Exploring a minibinder's interface with a bacterial thioesterase

The starting design is an 83-residue minibinder that lays its second strand along a strand of its target, a bacterial thioesterase, and rests its first helix on the neighbouring surface.

Target: MSDNKLTSREDYKRFYPITTRWMDNDFFGHINNVNYYSFFDTTINRFLIETGHGPFKDNTKAFYVVHSSCNYISSIAYPKEIEAGLIAKKIGESSVTYGLGIFIKKANTVSAFGEFVHVYVDRLVNKPLPIPQKIRQTLILVLKESTL

Starting design: MDELDFSATVDVPAREAYREYRALRRRLLRRAERRLRRLGRSFWGQRITYDYAFEPLPDGRVRLTGVLHVESLAAAARRERRQ

Predicted starting complex, target first:
């Protein structure tokens, strides 16, 4: 099942609860669209932090998001409980492509989904670096499985 | 009419690139949101694509470029089918 849709819960390897606040709603009572990118950033970084590779260990290296997309399917309003789904779709030498989706808790169909391409960078000189092997091994935990 | 494009370029000291990268994306997202609102639309039903590039300059600064593209989900689907 080679599925580029990212529209169902089974398309993801891990789920993280997203805490929303009243302030996240816009004037019309829906979670502000700009915040969806923040939800995606937070989800990826939560995964990295929980697996021991947070930005706090070495501040001379960082992942930069060089490509991202978000498909806005249906709106969500506080205080609905939501979760973010995470999968790594591809791991390159210096890059990793993540699939991300926002779901209302217990819903099987995504409210918004997208892809984020991270590049590992020496932020002092802003040049790409190979992803360290320890981080690569962590990314494999959420890597999309090959279909036979 | 069916698609919108936004871009911005800024030169910053290399040390500031990571901070400015996040600010650049947010700025372009808000510009897109405002433009859609003036057209009576929102992000709902749209696909937003953001591309970011960084280029070290000879003087030790870095050039940051952000490009944001907006298209309908229907248009995005049609584009994929032409493959």
């Amino acid at each position: 099942m080679s599925d580029n849709k990212l529209t169902s819960r089974e398309d993801y390897k891990r789920f993280y609860p997203i805490t929303t606040r009243w302030m996240d709603n816009d004037f019309f009572g829906h979670i502000n669209n700009v915040n969806y990118y923040s939800f995606f950033d937070t989800t990826i970084n939560r995964f990295l932090i929980e697996t021991g590779h947070g930005p706090f260990k070495d501040n001379t290296k960082a992942f930069y998001v060089v490509h991202s997309s978000c498909n806005y399917i249906s709106s969500i309003a506080y205080p609905k409980e939501i979760e973010a789904g995470l999968i790594a779709k591809k791991i390159g030498e210096s890059s990793v492509t993540y699939g991300l989706g926002i779901f209302i808790k217990k819903a099987n169909t995504v409210s918004a989904f997208g892809e984020f391409v991270h590049v590992y960078v020496d932020r002092l000189v802003n040049k790409p670096l190979p992803i360290p092997q320890k981080i690569r091994q962590t990314l494999i935990l959420v890597l999309k499985e090959s279909t036979l | 009419m069916d698609e919108l494009d936004f871009s911005a370029t800024v030169d910053v000291p290399a040390r500031e690139a990571y901070r400015e990268y996040r600010a650049l994306r947010r700025r372009l997202l808000r510009r897109a949101e405002r433009r859609l609102r003036r057209l009576g639309r929102s992000f709902w039903g749209q696909r937003i694509t953001y591309d970011y590039a960084f280029e070290p300059l000879p003087d030790g600064r870095v050039r940051l470029t952000g490009v944001l593209h907006v298209e309908s989900l229907a248009a995005a689907a049609r584009r994929e089918r032409r493959q």

Binder residues G45 to Y52 make backbone hydrogen bonds with target Y72, C70, S68 and V66. On the helix, Y18 and Y21 lean on target Y64, and R25 forms a salt bridge with target D41. Loop residues F43 and W44 cover target N33 and Y72.

All structures and outcomes here are computed predictions, untested by experiment. Each variant is built on and compared with the reference, the best design so far, and its changes carry forward only after a predicted gain.

What happens with R30E and D51N?

Prediction: Both are expected to be tolerated. On the helix, E30 settles against target V34, which the arginine only grazes. On the strand, N51 preserves the hydrogen bond to target H67, suggesting that this bond needs no negative charge.

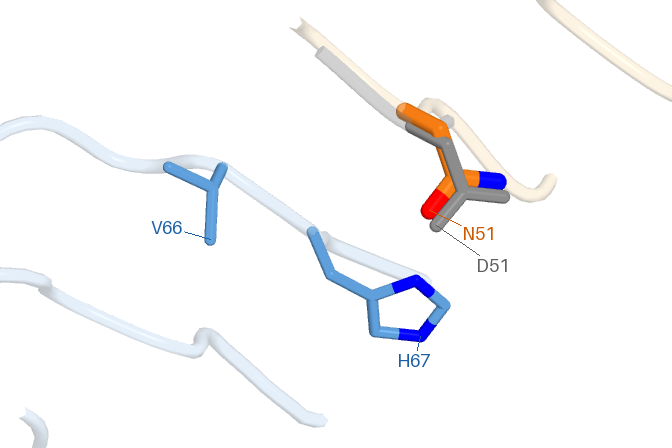
D51N beside target V66 and H67, with the old side chain gray, the new one orange and target residues blue. These views use one predicted model apiece and draw its polar contacts as dashes; the description keeps to bonds found in a majority of the models.

How do W44Q and I48V fare?

Prediction: Modelled affinity holds steady. Glutamine trades most of the tryptophan's broad packing for hydrogen bonds to the backbone of target I73 and S75, which may compensate. V48 keeps the isoleucine's backbone bonds and its contact with target Y72.

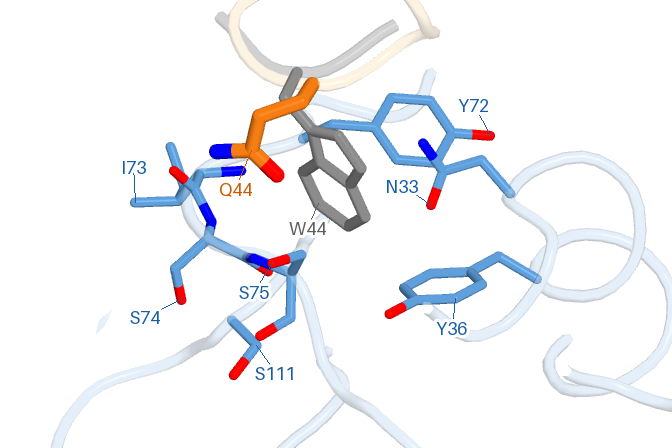
W44Q among target N33, Y36 and Y72 to S75.

What about Q46R with L73F?

Prediction: The predicted effect is neutral. Position 46 binds target Y72 through its backbone, which arginine can also do. On the second helix, F73 extends its packing from target N71 and I73 to Y72, without evident benefit.

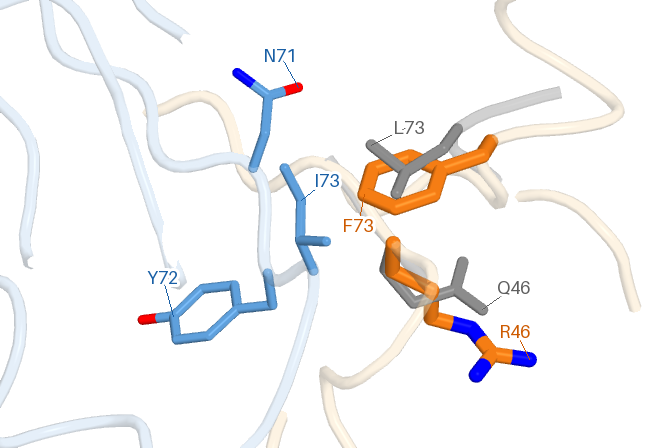
L73F and Q46R near target N71, Y72 and I73.

Do T49Y and P56F, both on the pairing strand, help or hurt?

Prediction: They are expected to hurt. Y49 rests more fully on target S69, while position 56 stays peripheral. The backbone bonds from A14 to target N126 and from I48 to target Y37 disappear, so the added bulk may disturb the binder's seating.

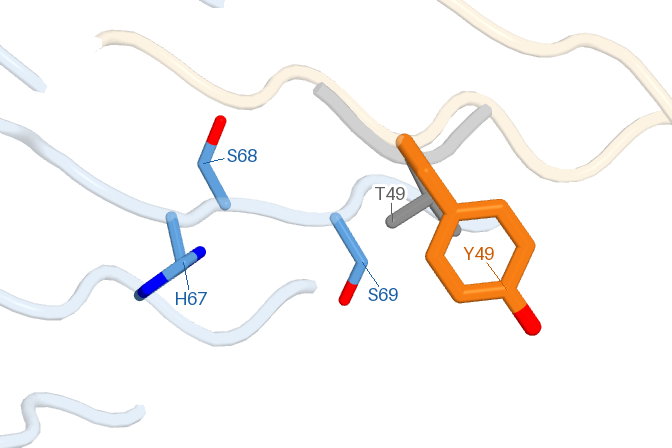
T49Y alongside target H67, S68 and S69.

What if W44E accompanies I48V?

Prediction: Expected affinity hardly moves. E44 gives up most of the ring's packing but still touches target S74 and hydrogen-bonds to target S75, while valine again reproduces the isoleucine's contacts. Position 44 appears to accept polar side chains.

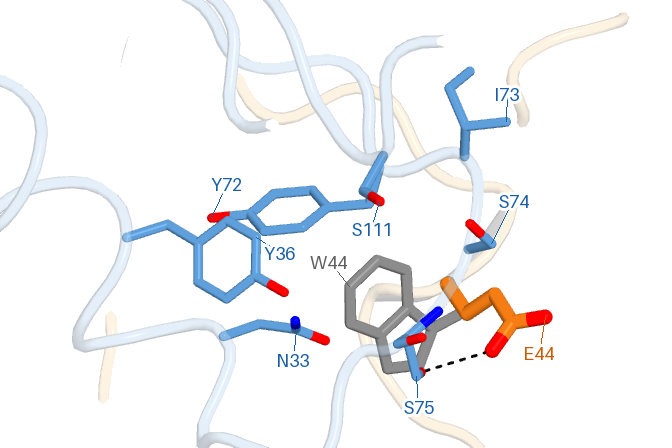
W44E with target N33, Y36, Y72, S74 and S75.

Where do Y50K and D51Y lead?

Prediction: To a predicted loss. K50 keeps its backbone bond to target S68 and reaches target Y37, but Y51 merely lies against target H67, where aspartate makes a hydrogen bond. R25 and I48 also lose contacts with target Y37. Either change could be responsible.

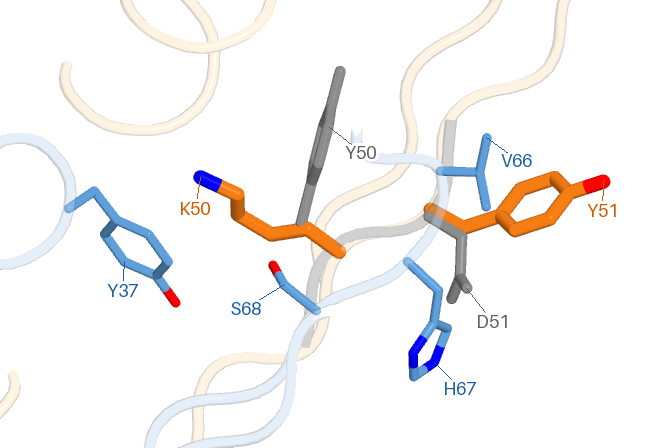
Y50K and D51Y near target Y37, V66, H67 and S68.

What follows from R25E and D51T?

Prediction: Predicted affinity falls. T51 retains the bond to target H67. E25 still touches target Y37 but cannot form a salt bridge with the likewise negative target D41. That is a plausible cause, even though binder R22 takes up a bridge there.

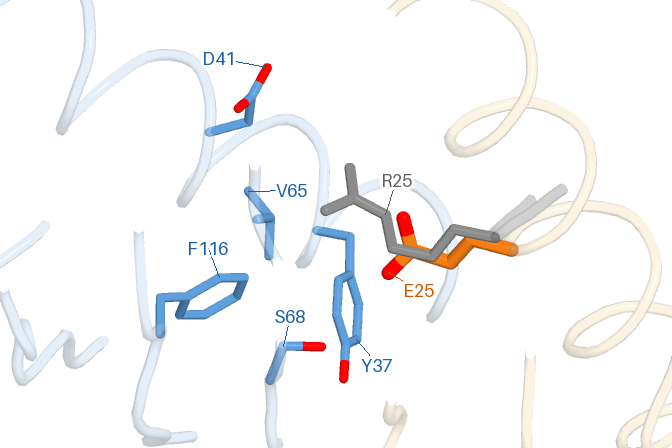
R25E near target Y37, D41 and F116.

How does the binder respond to F43M and R47N?

Prediction: The predicted effect is negative. N47 maintains the arginine's contacts with target N71, whereas M43 loses the packing on target Y72 and the backbone bond to target N33. The bridge from R25 to target D41 also goes, suggesting a disturbance beyond the loop.

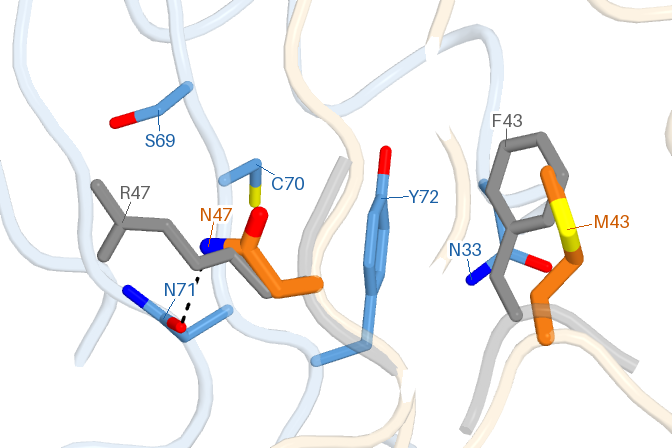
R47N and F43M with target N33, N71 and Y72.

And F43Y together with I48P?

Prediction: The pair is predicted to be severely damaging. The binder can no longer be placed reliably, so its new contacts are unknown. Proline lacks the amide hydrogen used in strand pairing and probably disrupts the link to target C70, although F43Y may contribute.

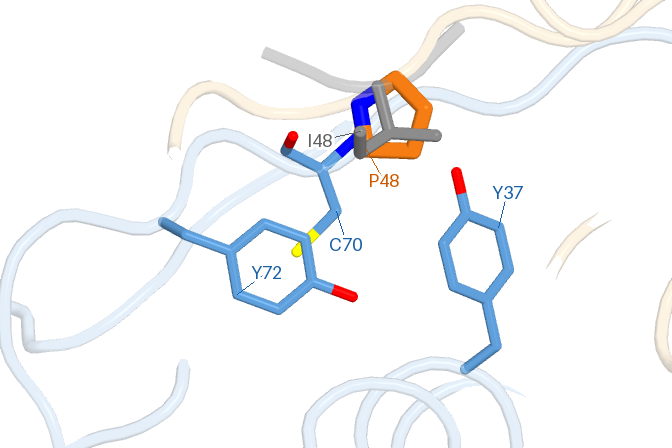
I48P laid onto the reference's pose, beside target Y37, C70 and Y72.

What does I48V do alongside V67R?

Prediction: The combination is predicted to be tolerated. V48 holds the same contacts with target Y37, C70 and Y72. Position 67, on the binder's third strand, makes no lasting contact with the target as either valine or arginine.

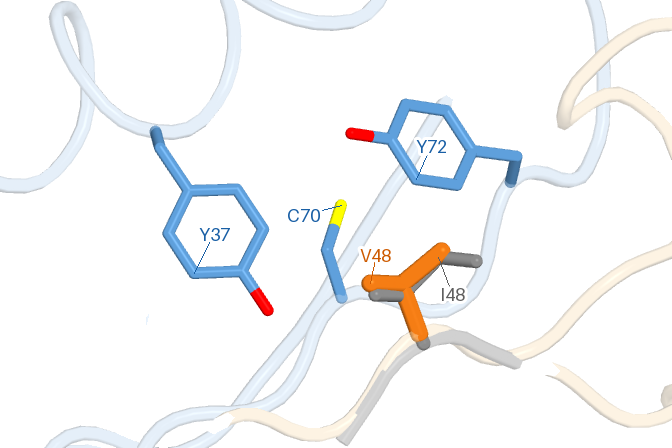
I48V next to target Y37, C70 and Y72.

Which way do Y21W and D51L move the design?

Prediction: Modelled affinity drops. W21 still lies on target Y64 and V65, but the tyrosine's hydrogen bond to the latter's backbone is gone. Leucine touches target H67 without bonding to it. Packing seems a poor substitute at one or both sites.

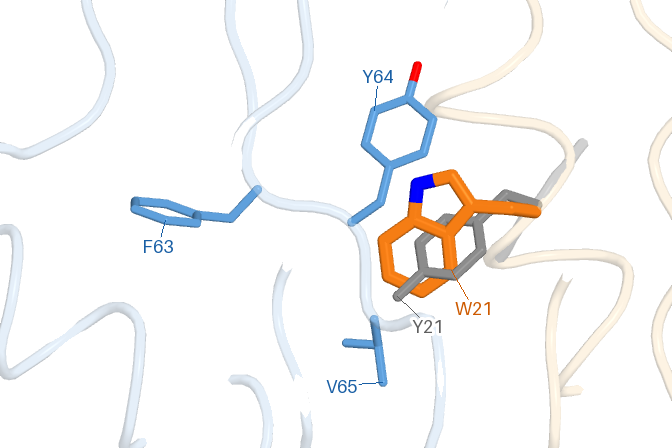
Y21W against target F63, Y64 and V65.

What should we expect from I48H and F54Y?

Prediction: A predicted gain, and this variant becomes the reference. H48 keeps the isoleucine's contacts. Y54 stays on target Y64, adds a hydrogen bond to the backbone of target V65, and bonds through its own backbone to target N126. The new hydroxyl is a tempting explanation, but neither change is tested alone. Helix contacts also rearrange, with Y21 now bonding to target D41.

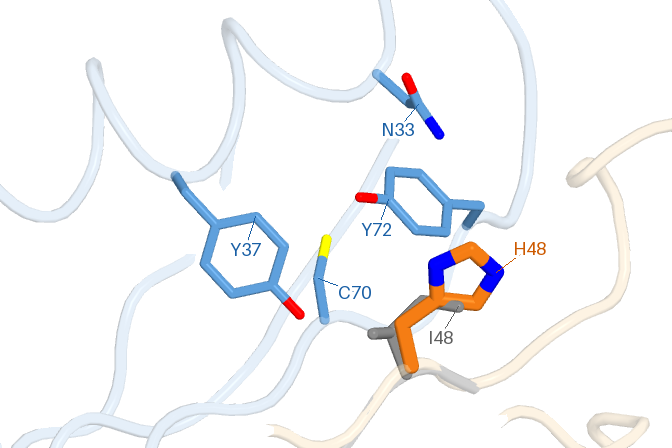
I48H among target N33, Y37, C70 and Y72.

On this new reference, what do R25E and E55D do?

Prediction: The expected effect is negligible. D55, like the glutamate, only skims target N126, and E25 stays on target Y37. R25 has no salt bridge to target D41 in this reference, which may explain why reversing its charge is now tolerated.

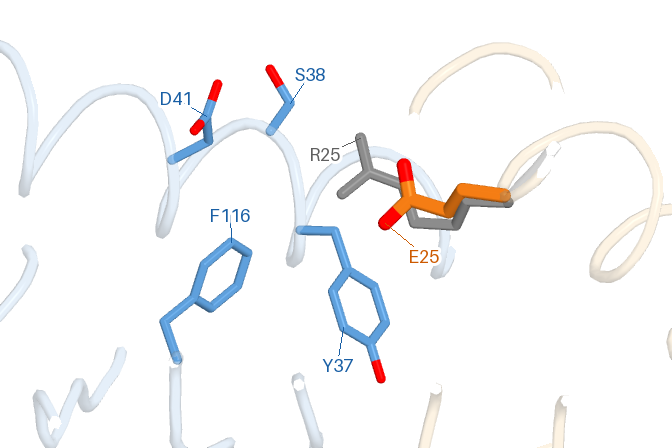
R25E beside target Y37, S38, D41 and F116.

How about Y18M and E33L, both on the first helix?

Prediction: Computed affinity stays level. Methionine keeps target Y64 while letting go of target A62 and R123, so those contacts look dispensable. Position 33 goes from brushing target N32 and N33 to having no stable partner.

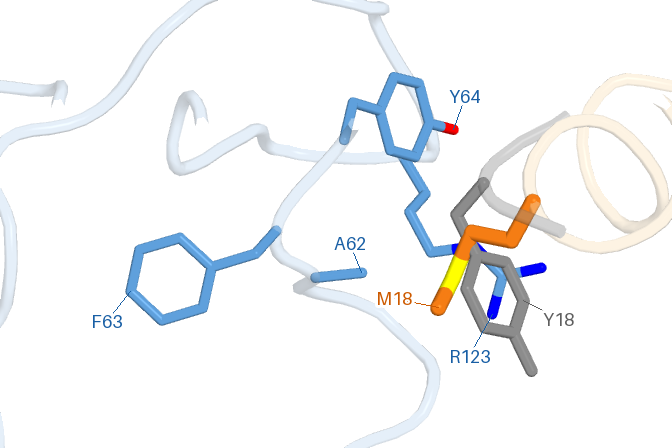
Y18M with target A62, F63, Y64 and R123.

What comes of R25K and E80R?

Prediction: Neither gain nor loss is predicted. Lysine lies on target Y37 as arginine does. R80, on the second helix, gains a salt bridge to target D3, while Y21 loses its bond to target D41, and these may offset each other.

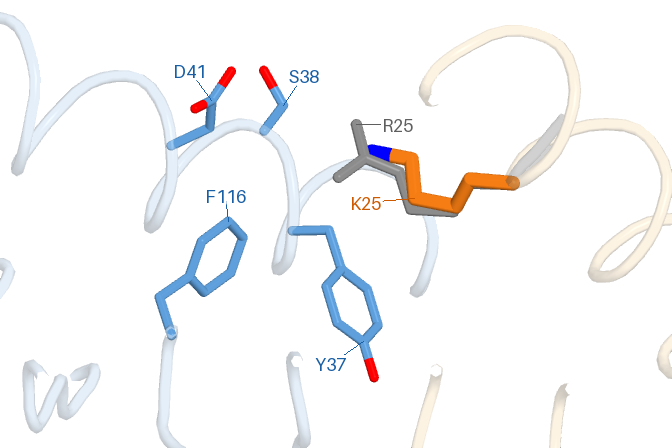
R25K near target Y37, S38, D41 and F116.

And if E80R is paired with L29V?

Prediction: This too is expected to be tolerated. The smaller V29 keeps target V34 but loses target N33. R80 now hydrogen-bonds to target S2, and its shifting partners suggest that the target's N-terminus offers little anchorage.

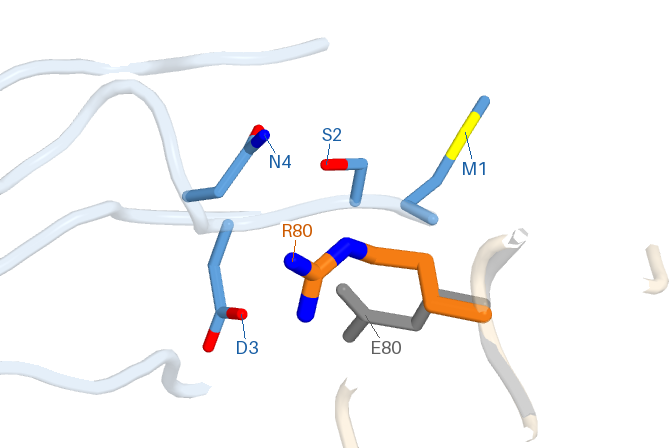
E80R beside target M1, S2, D3 and N4.

What is the effect of L29F with F43Q?

Prediction: Expected affinity is about the same. The ring at 29 adds target N32 to the leucine's contacts. Q43 exchanges packing on target N33 and Y72 for a backbone bond to the former, so gains and losses may balance.

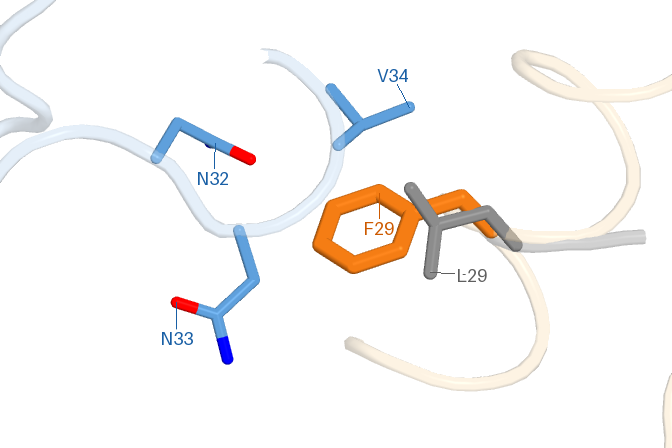
L29F against target N32, N33 and V34.

How do Y50L and Y52V play out?

Prediction: They are predicted to be advantageous, and both join the reference. The backbone bonds to target S68 and V66 persist, while the rings' packing on target Y37, V65 and V66 goes. Y18 and R25 now engage target D41, and R26 meets target V34. Smaller strand residues may let the helix settle better, though their separate contributions are unknown.

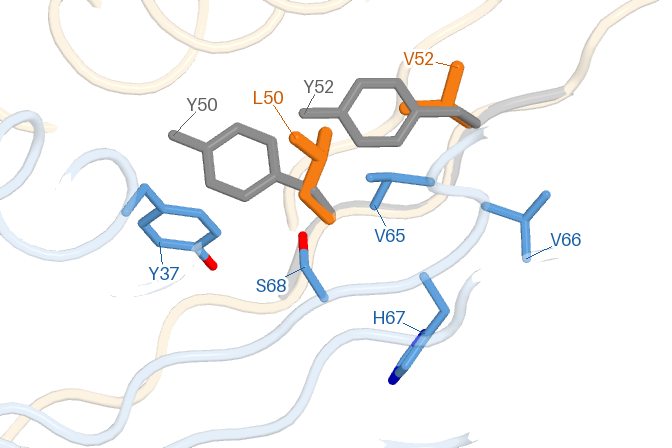
Y50L and Y52V with target Y37 and V65 to S68.

What do R26H and L50Q bring?

Prediction: No appreciable change is predicted. H26 still touches target V34, and Q50 keeps the backbone bond to target S68, so position 50 apparently need not be hydrophobic.

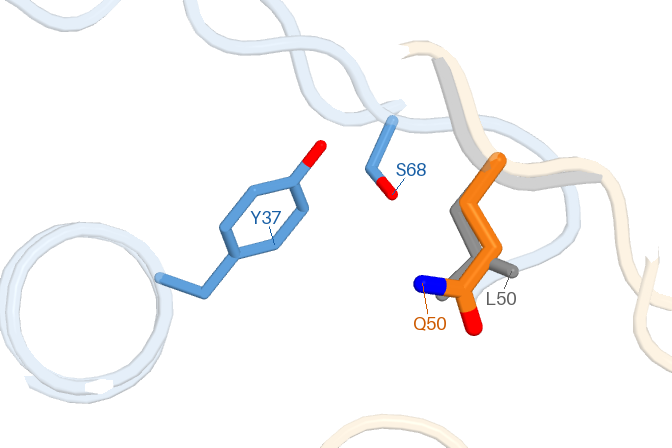
L50Q near target Y37 and S68.

The best design overall carries I48H, Y50L, Y52V and F54Y. It is a predicted improvement on the start, with a confidently modelled interface.

Final design: MDELDFSATVDVPAREAYREYRALRRRLLRRAERRLRRLGRSFWGQRHTLDVAYEPLPDGRVRLTGVLHVESLAAAARRERRQ

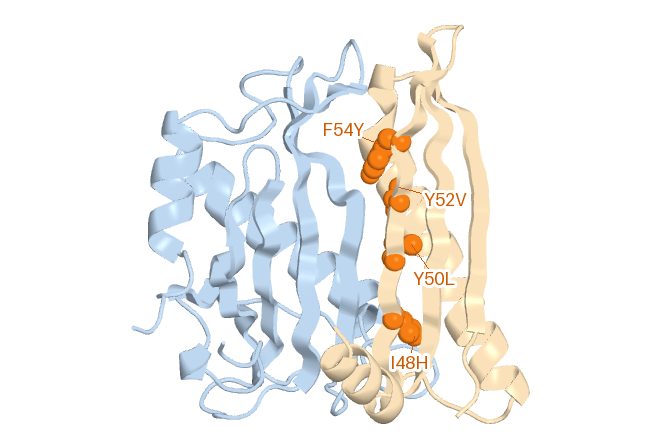
The final complex, with the target pale blue, the binder pale orange and side chains that differ from the start as orange spheres.

What, then, does this target want? The predictions favor a binder strand whose backbone, at positions 45, 46, 48, 50 and 52, pairs with the target's stretch from V66 to Y72. They favor histidine at 48 together with a tyrosine at 54 that bonds to target V65, and smaller side chains at 50 and 52 in combination. Position 51 seems best kept as a small hydrogen-bonding partner for target H67.

On the helix, they favor keeping tyrosine at 21, a long side chain at 25 against target Y37, positive where it bridges to target D41, and a hydrophobic residue at 29 against target V34. Loop position 44 accepts polar residues, while results at 43 are mixed. Above all, the predictions argue against proline in the paired stretch, and more tentatively against bulky residues at 49 and 51, though each of these is seen only alongside another change.